# Shaping a helical minibinder against a dioxygenase beta subunit

The starting design was a helical minibinder of 63 residues that could not be placed on its target with confidence. That target was the beta subunit of an aromatic-ring-hydroxylating dioxygenase from Gammaproteobacteria.

Target: MNQAQAEAFLFREVRLLDQRKFRDWRQLLTDDAIYWVPNGDADGDPQLHCSIVYATPSMVEDRLDRAESPFYWVGDPPIRSVHTVSNVLLERADGDSADIACNRVIYLYRENDQRRDQVLEVLPAQCEYRLQRHGDQWRIAHKKVALLNSDGLVPLLPPII

Starting design: MSKEERETAEMRERFRKVIAEAREKGLSLDEAYEKFKEAAKPFAQNPNMQQLIDRYIGRLAAQ

Predicted starting complex, target first:
Amino acid sequence: MNQAQAEAFLFREVRLLDQRKFRDWRQLLTDDAIYWVPNGDADGDPQLHCSIVYATPSMVEDRLDRAESPFYWVGDPPIRSVHTVSNVLLERADGDSADIACNRVIYLYRENDQRRDQVLEVLPAQCEYRLQRHGDQWRIAHKKVALLNSDGLVPLLPPII
Amino acid sequence: MSKEERETAEMRERFRKVIAEAREKGLSLDEAYEKFKEAAKPFAQNPNMQQLIDRYIGRLAAQ
């Protein structure tokens, strides 16, 4: 994998998320993948290391099933997103694997939020990916999304960011 | 203490037992996840349930 391929992969990934094609995104995962959104308080107390999300592919599927369920009463209306991807660094690559770091800004908007006190949410993040080659495709073996404000007020998130 | 807060405290107690069992028996994360869901079954309507499961899966994975 080269720099241009790394960028193209990340741009396609976030396009799936912004289109709310989360089942297509799930197909990007390897069988042993980890999707991780850490909690910032983990830095201050390693015994209380927590995550906003820590999920295997089957946990991702279950998360998507709940998000699509009519019993998901605590969910707000669909959350729309726009991701920007920047500062893409291909930190290691060989023929079959690649480590990529990037920065991301995630813009979130809740459609028809009747409270009217919410604004467009802006979530800067530092992201780390491990990709593995499977035939002619690259798949996600590890995805970490470290939100800048993970130890503060984190709004309701889409199933996958 | 509200019903929601009491239920959350009860889930924490159950989830500490799930972590202890998962570590003792060497359960995979998927196996532990199923036990968390079983332990949380009485609290399906609690809005903190899923976030608490996610938190405890992260603790298990980190140690």

All structures and binding effects described here were computed, not measured. Each mutant was compared with the working design, the best found up to that point. Residues belong to the binder unless labelled as the target's.

## The middle of helix 3

The first mutant was Arg55Asn, in helix 3, where the uncertain starting pose left the arginine's contacts unknown. The edit raised predicted affinity and was kept. The binder now had a defined pose, with Asn55 against target Cys50. A short, neutral amide may fit beside this target loop more easily than a long, charged side chain.

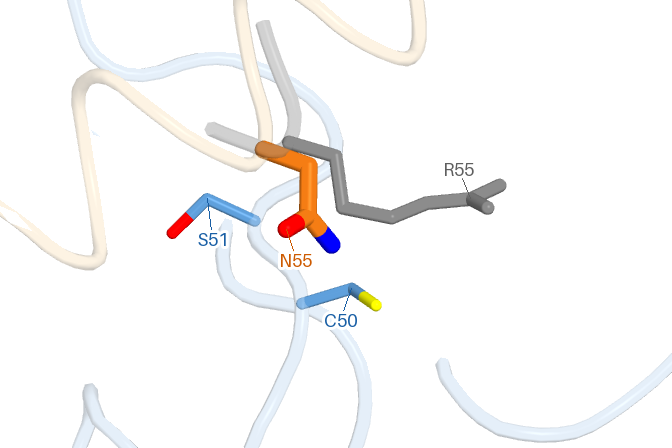
Arg55Asn beside target Cys50 and Ser51, with the old side chain gray, the new one orange and target residues blue. Here and below, any dashes link polar atoms that lie close in one sampled model; the description keeps to bonds found in a majority of the models.

## Polar contacts of helices 2 and 3

Asp30Gly + Gln63Pro changed a helix 2 aspartate that hydrogen-bonded to target Thr56 and Ser58, and a terminal glutamine that grazed target Gln47. The complex was predicted to form far less readily, and its pose became uncertain. Glycine cannot replace the side-chain hydrogen bonds, a plausible cause, although the proline may have contributed.

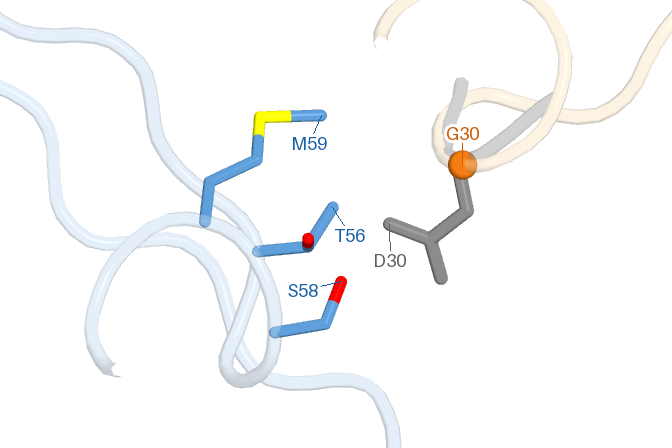
Asp30Gly, laid onto the earlier pose, near target Thr56, Ser58 and Met59.

In Tyr33Arg + Asp54Gln + Asn55His, the original tyrosine lay against target Met59 and Asp62 and hydrogen-bonded to the latter. Asp54 formed a salt bridge with target Arg63, and Asn55 touched target Cys50. Computed affinity was much lower, with no reliable placement. An aromatic ring, a negative charge and a small amide had gone together, so their effects could not be separated.

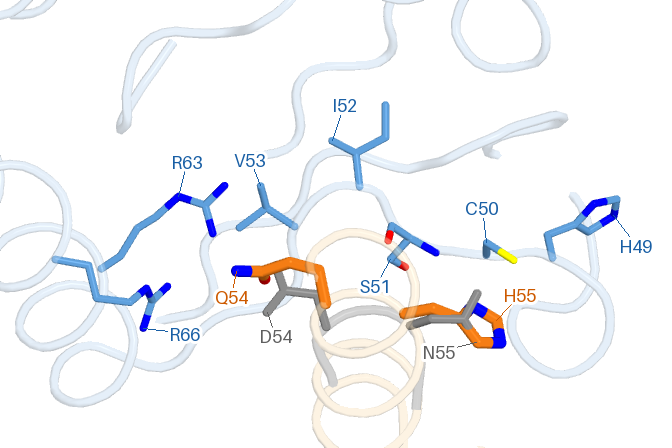
Asn55His and Asp54Gln, laid onto the earlier pose, near target Cys50, Ser51 and Arg63.

Lys37Glu reversed the charge of a helix 2 residue that formed a salt bridge with target Asp62. The modelled interaction was severely undermined, and no clear pose remained. This single edit probably turned attraction into repulsion by bringing two carboxylates together.

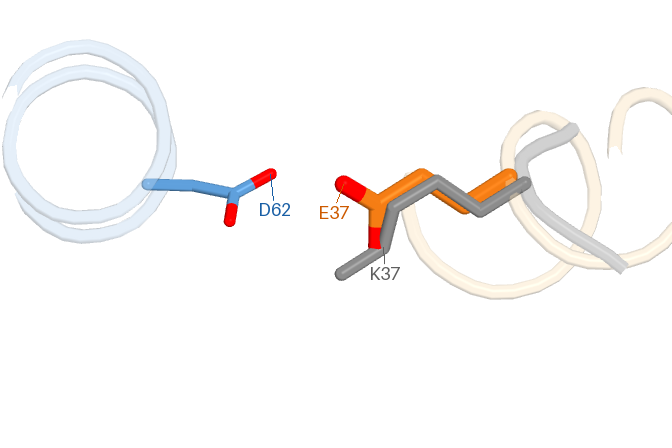
Lys37Glu, laid onto the earlier pose, with target Asp62.

Asp54Glu lengthened the partner of target Arg63 by one methylene group. According to the model, binding decreased and the pose was no longer dependable. Since the charge was unchanged, the salt bridge seemed to depend on exactly where the carboxylate sat.

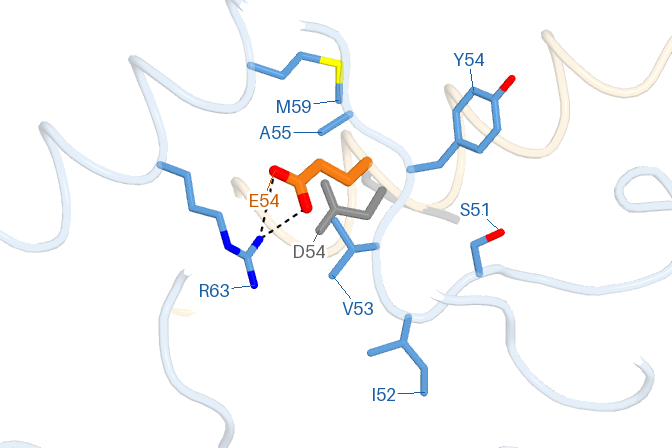
Asp54Glu near target Tyr54, Met59 and Arg63.

Asp30Glu + Ala61Ile enlarged both the hydrogen-bonding partner of target Thr56 and Ser58 and a helix 3 alanine resting on target Tyr54. Predicted affinity fell below that of the working design, and the placement was doubtful. Glutamate may have overreached the two hydroxyls, or isoleucine may have crowded the ring.

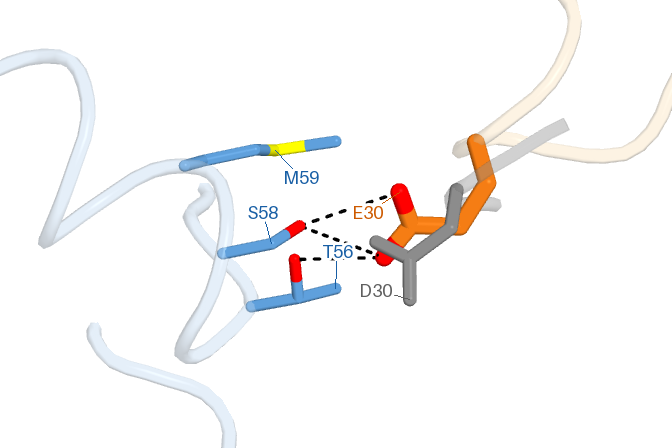
Asp30Glu beside target Thr56, Ser58 and Met59.

## Along the length of helix 3

Ile57Met + Arg59Gly replaced an isoleucine packed against target Tyr54 and Met59, and an arginine that only brushed target Pro46 and Gln47. The complex was expected to form less readily and could not be positioned with confidence. Flexible methionine may have packed less well than a branched side chain, while glycine could have loosened the helix.

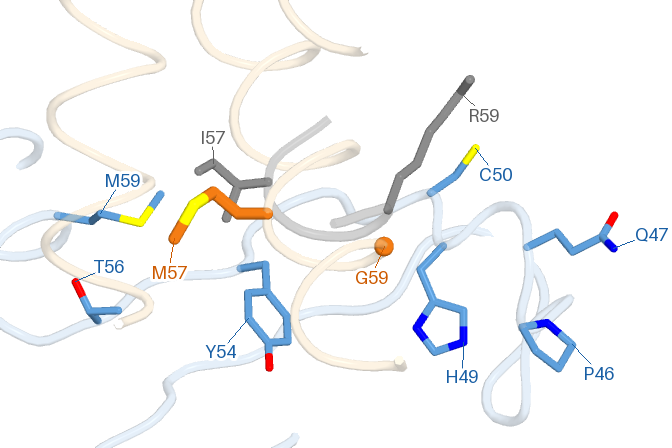
Ile57Met and Arg59Gly near target Pro46, Gln47, Tyr54 and Met59.

Gln50Phe removed a glutamine that lay against target Arg66 and hydrogen-bonded to it. Computed affinity was higher, and the edit joined the working design. Phe50 still packed against target Arg66 and also reached target Tyr72. An aromatic face suits both a guanidinium group and another ring, which apparently outweighed the lost hydrogen bond.

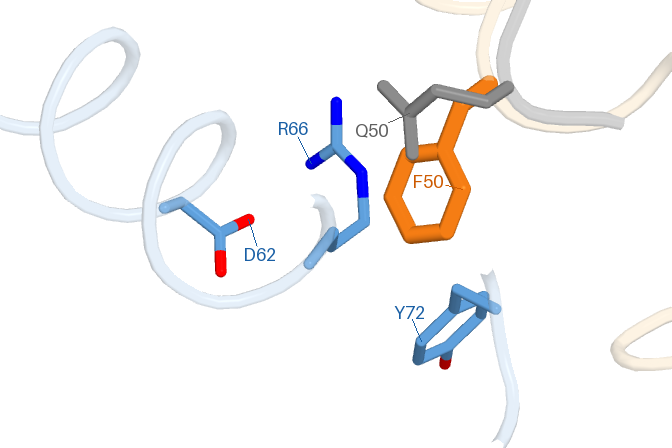
Gln50Phe near target Asp62, Arg66 and Tyr72.

Phe50Leu + Gln51Ile exchanged that ring, along with a glutamine hydrogen-bonded to the backbone of target Ile52. The predicted interaction was badly weakened, leaving the pose unresolved. Leucine lacks a flat aromatic face and isoleucine has no polar side-chain group, so either could have been responsible.

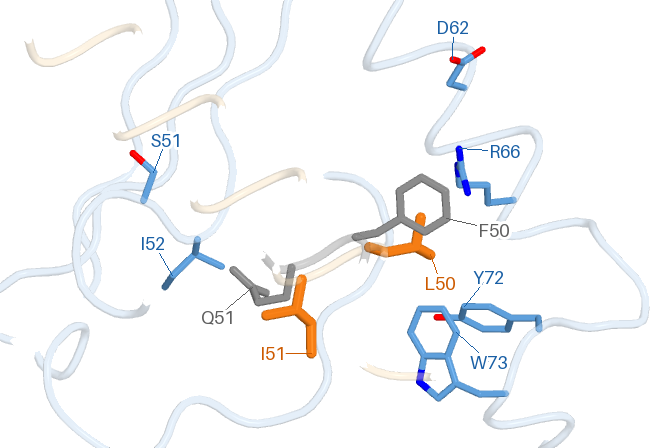
Phe50Leu and Gln51Ile near target Ser51, Ile52, Arg66 and Tyr72.

Gln51Asn + Arg59Lys + Ala61Ser altered the same backbone-binding glutamine, the arginine skimming target Gln47, and the alanine on target Tyr54. Modelled binding decreased sharply, with no trustworthy pose. Although each edit was conservative, asparagine may have been too short to reach the target backbone, and serine put a hydroxyl at a nonpolar contact.

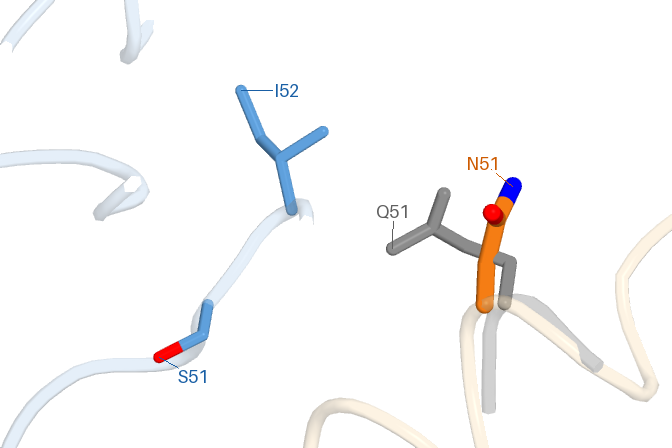
Gln51Asn beside target Ser51 and Ile52.

## Helix 1

Glu13Arg + Lys17Glu reversed two charges on helix 1, neither in steady contact with the target. Predicted affinity stayed near baseline, and the edits were not kept. The new residues also made no lasting contact, consistent with positions outside the interface.

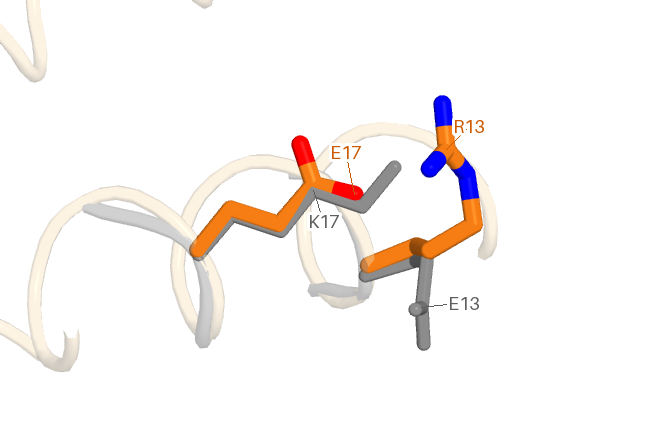
Glu13Arg and Lys17Glu, with no target residue close enough to be drawn.

## Around target Tyr54 and the binder's C terminus

Ile57Val + Arg59Thr + Ala62Leu changed three helix 3 residues. Ile57 packed against target Tyr54 and Met59, Arg59 grazed target Gln47, and Ala62 rested on target Pro46. The complex was predicted to form more readily, and all three edits were carried forward.

Val57 retained the isoleucine's partners, while Leu62 reached target Trp36, His49 and Tyr54. Thr59 touched target Leu48 and hydrogen-bonded to the backbone of target His49, contacts that faded in later models. Elsewhere, Tyr56 gained a contact with target Leu48, and Tyr33 lost a hydrogen bond to target Arg66. Better coverage of the aromatic patch by leucine is an appealing explanation, but no edit was tested alone.

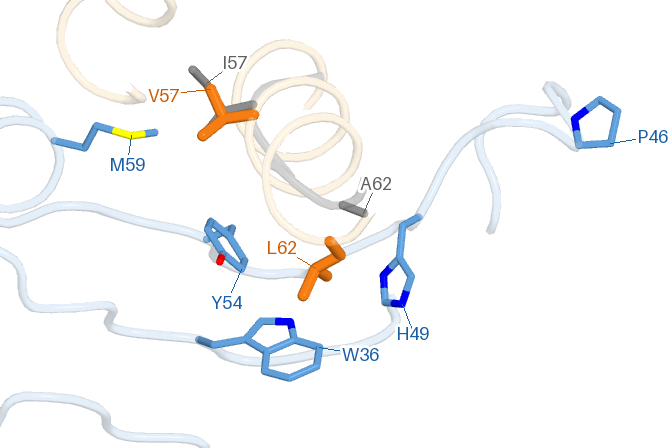
Ala62Leu and Ile57Val among target Trp36, Pro46, His49, Tyr54 and Met59.

Asn48Leu + Ala61Gly replaced a helix 3 asparagine with no steady target contact and the alanine on target Tyr54. Computed affinity was higher, and this became the working design. Leu48 made no regular contact either, and Gly61 only brushed the tyrosine. Asp54, however, gained a hydrogen bond to the backbone of target Tyr54, while Glu34 came near the like charge of target Asp62. The helix may have settled closer, though the contacts did not clearly explain the gain.

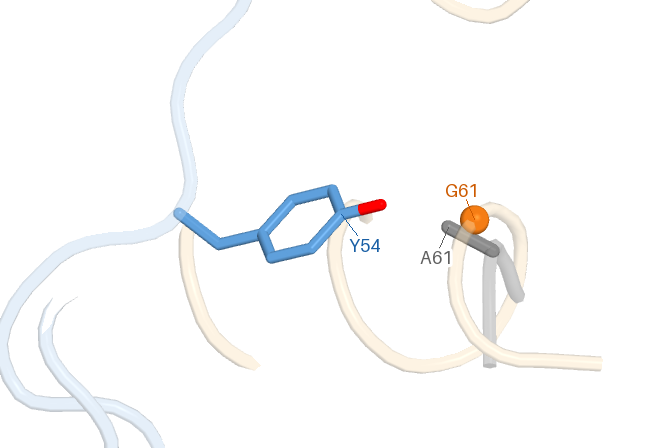
Ala61Gly beside target Tyr54.

Tyr33Phe + Asp54Ile removed the hydroxyl bonded to target Asp62 and the carboxylate engaging target Arg63 and the backbone of target Tyr54. The modelled interaction was greatly undermined, and the pose became uncertain. Nonpolar replacements probably left these target groups without partners, although the two losses could not be weighed separately.

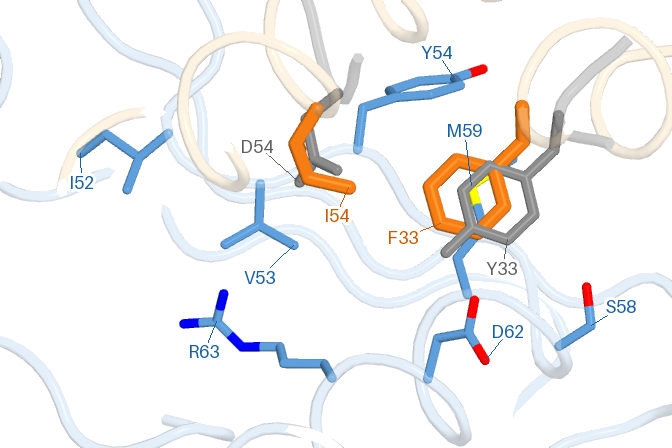
Asp54Ile and Tyr33Phe near target Tyr54, Met59, Asp62 and Arg63.

Gln63Ser shortened the terminal residue, which lightly touched target Gln47. Predicted binding was essentially unaffected, and the edit was not retained. Ser63 made no steady contact, and Glu34 no longer sat close to target Asp62. The glutamine's contact seemed to matter little.

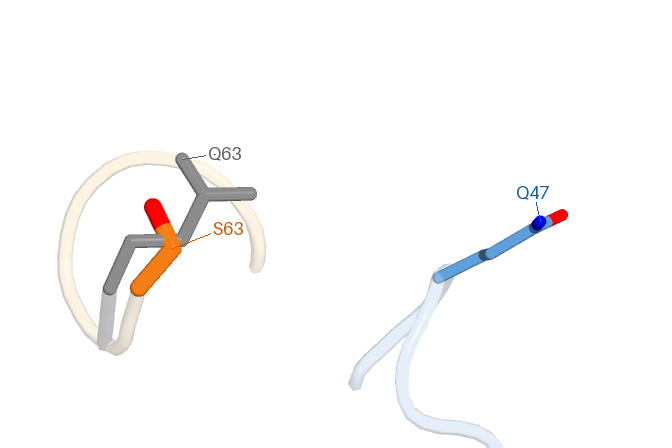
Gln63Ser near target Gln47.

Leu29Met + Val57Ser + Leu62Asp changed three hydrophobic contacts. Leu29, in helix 2, lay on target Thr56, Val57 on target Tyr54 and Met59, and Leu62 on target Trp36, Pro46 and Tyr54. Predicted affinity dropped steeply, and the binder had no well-defined position. A hydroxyl and a carboxylate would be costly to bury against these largely nonpolar surfaces, though methionine's share was unknown.

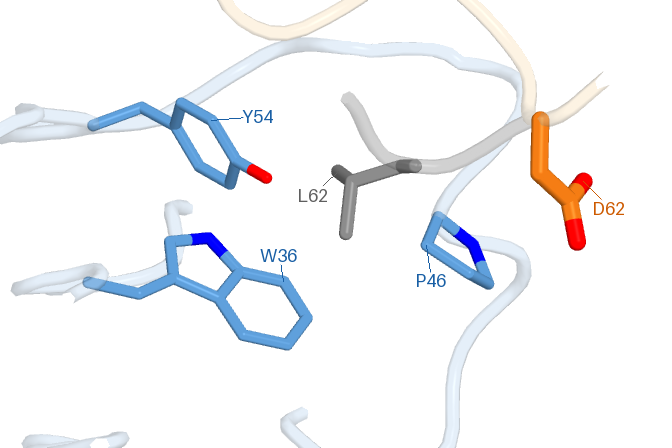
Leu62Asp, laid onto the earlier pose, near target Trp36, Pro46 and Tyr54.

Thr59Pro + Leu62His + Gln63Arg replaced the same Leu62, together with residues that by then only grazed target His49 and Gln47, respectively. The complex was expected to form much less readily, and no convincing pose emerged. Proline may have distorted helix 3, and the more polar histidine may have suited the leucine's patch poorly.

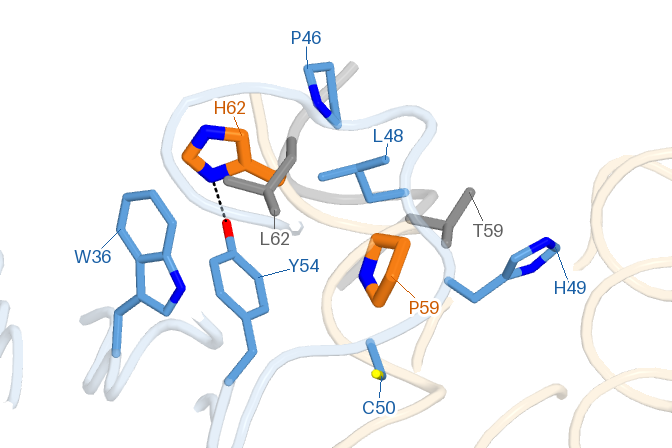
Leu62His and Thr59Pro near target Trp36, Pro46, His49 and Tyr54.

## What the target favors

The best design carried Asn48Leu + Gln50Phe + Arg55Asn + Ile57Val + Arg59Thr + Ala61Gly + Ala62Leu. Its predicted binding was far better than that of the starting design, and its interface was modelled with confidence.

Final design: MSKEERETAEMRERFRKVIAEAREKGLSLDEAYEKFKEAAKPFAQNPLMFQLIDNYVGTLGLQ

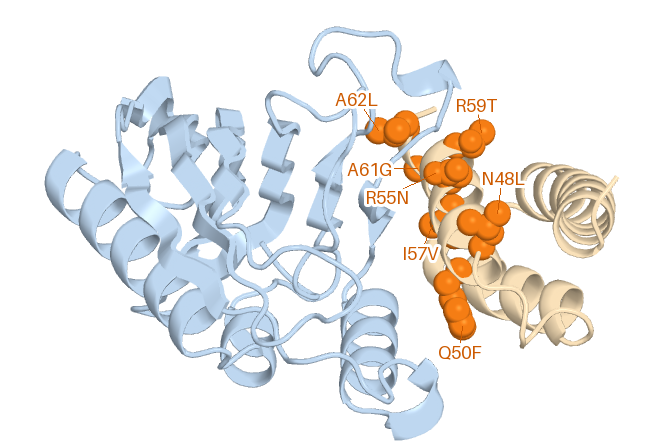
The final complex, with the target pale blue, the binder pale orange and side chains that differ from the start as orange spheres.

The predictions favored a polar center flanked by hydrophobic contacts, supplied by helices 2 and 3. Single edits gave the clearest evidence. They supported a positive charge at position 37 for target Asp62, a short aspartate at 54 for target Arg63, asparagine at 55 beside target Cys50, and an aromatic ring at 50 against target Arg66 and Tyr72.

Combined edits and the final contacts suggested keeping Asp30 for target Thr56 and Ser58, Tyr33 for target Met59 and Asp62, and Gln51 for the target backbone around Ser51 and Ile52. They also favored branched nonpolar residues at 57 and 62 over the patch formed by target Trp36, Pro46, Tyr54 and Met59, with a very small residue at 61.

The models argued against an acid at 37 or a longer acid at 54 and, less directly, against polar residues on the hydrophobic patch or proline within helix 3. Positions 13, 17 and 63 appeared to leave more freedom.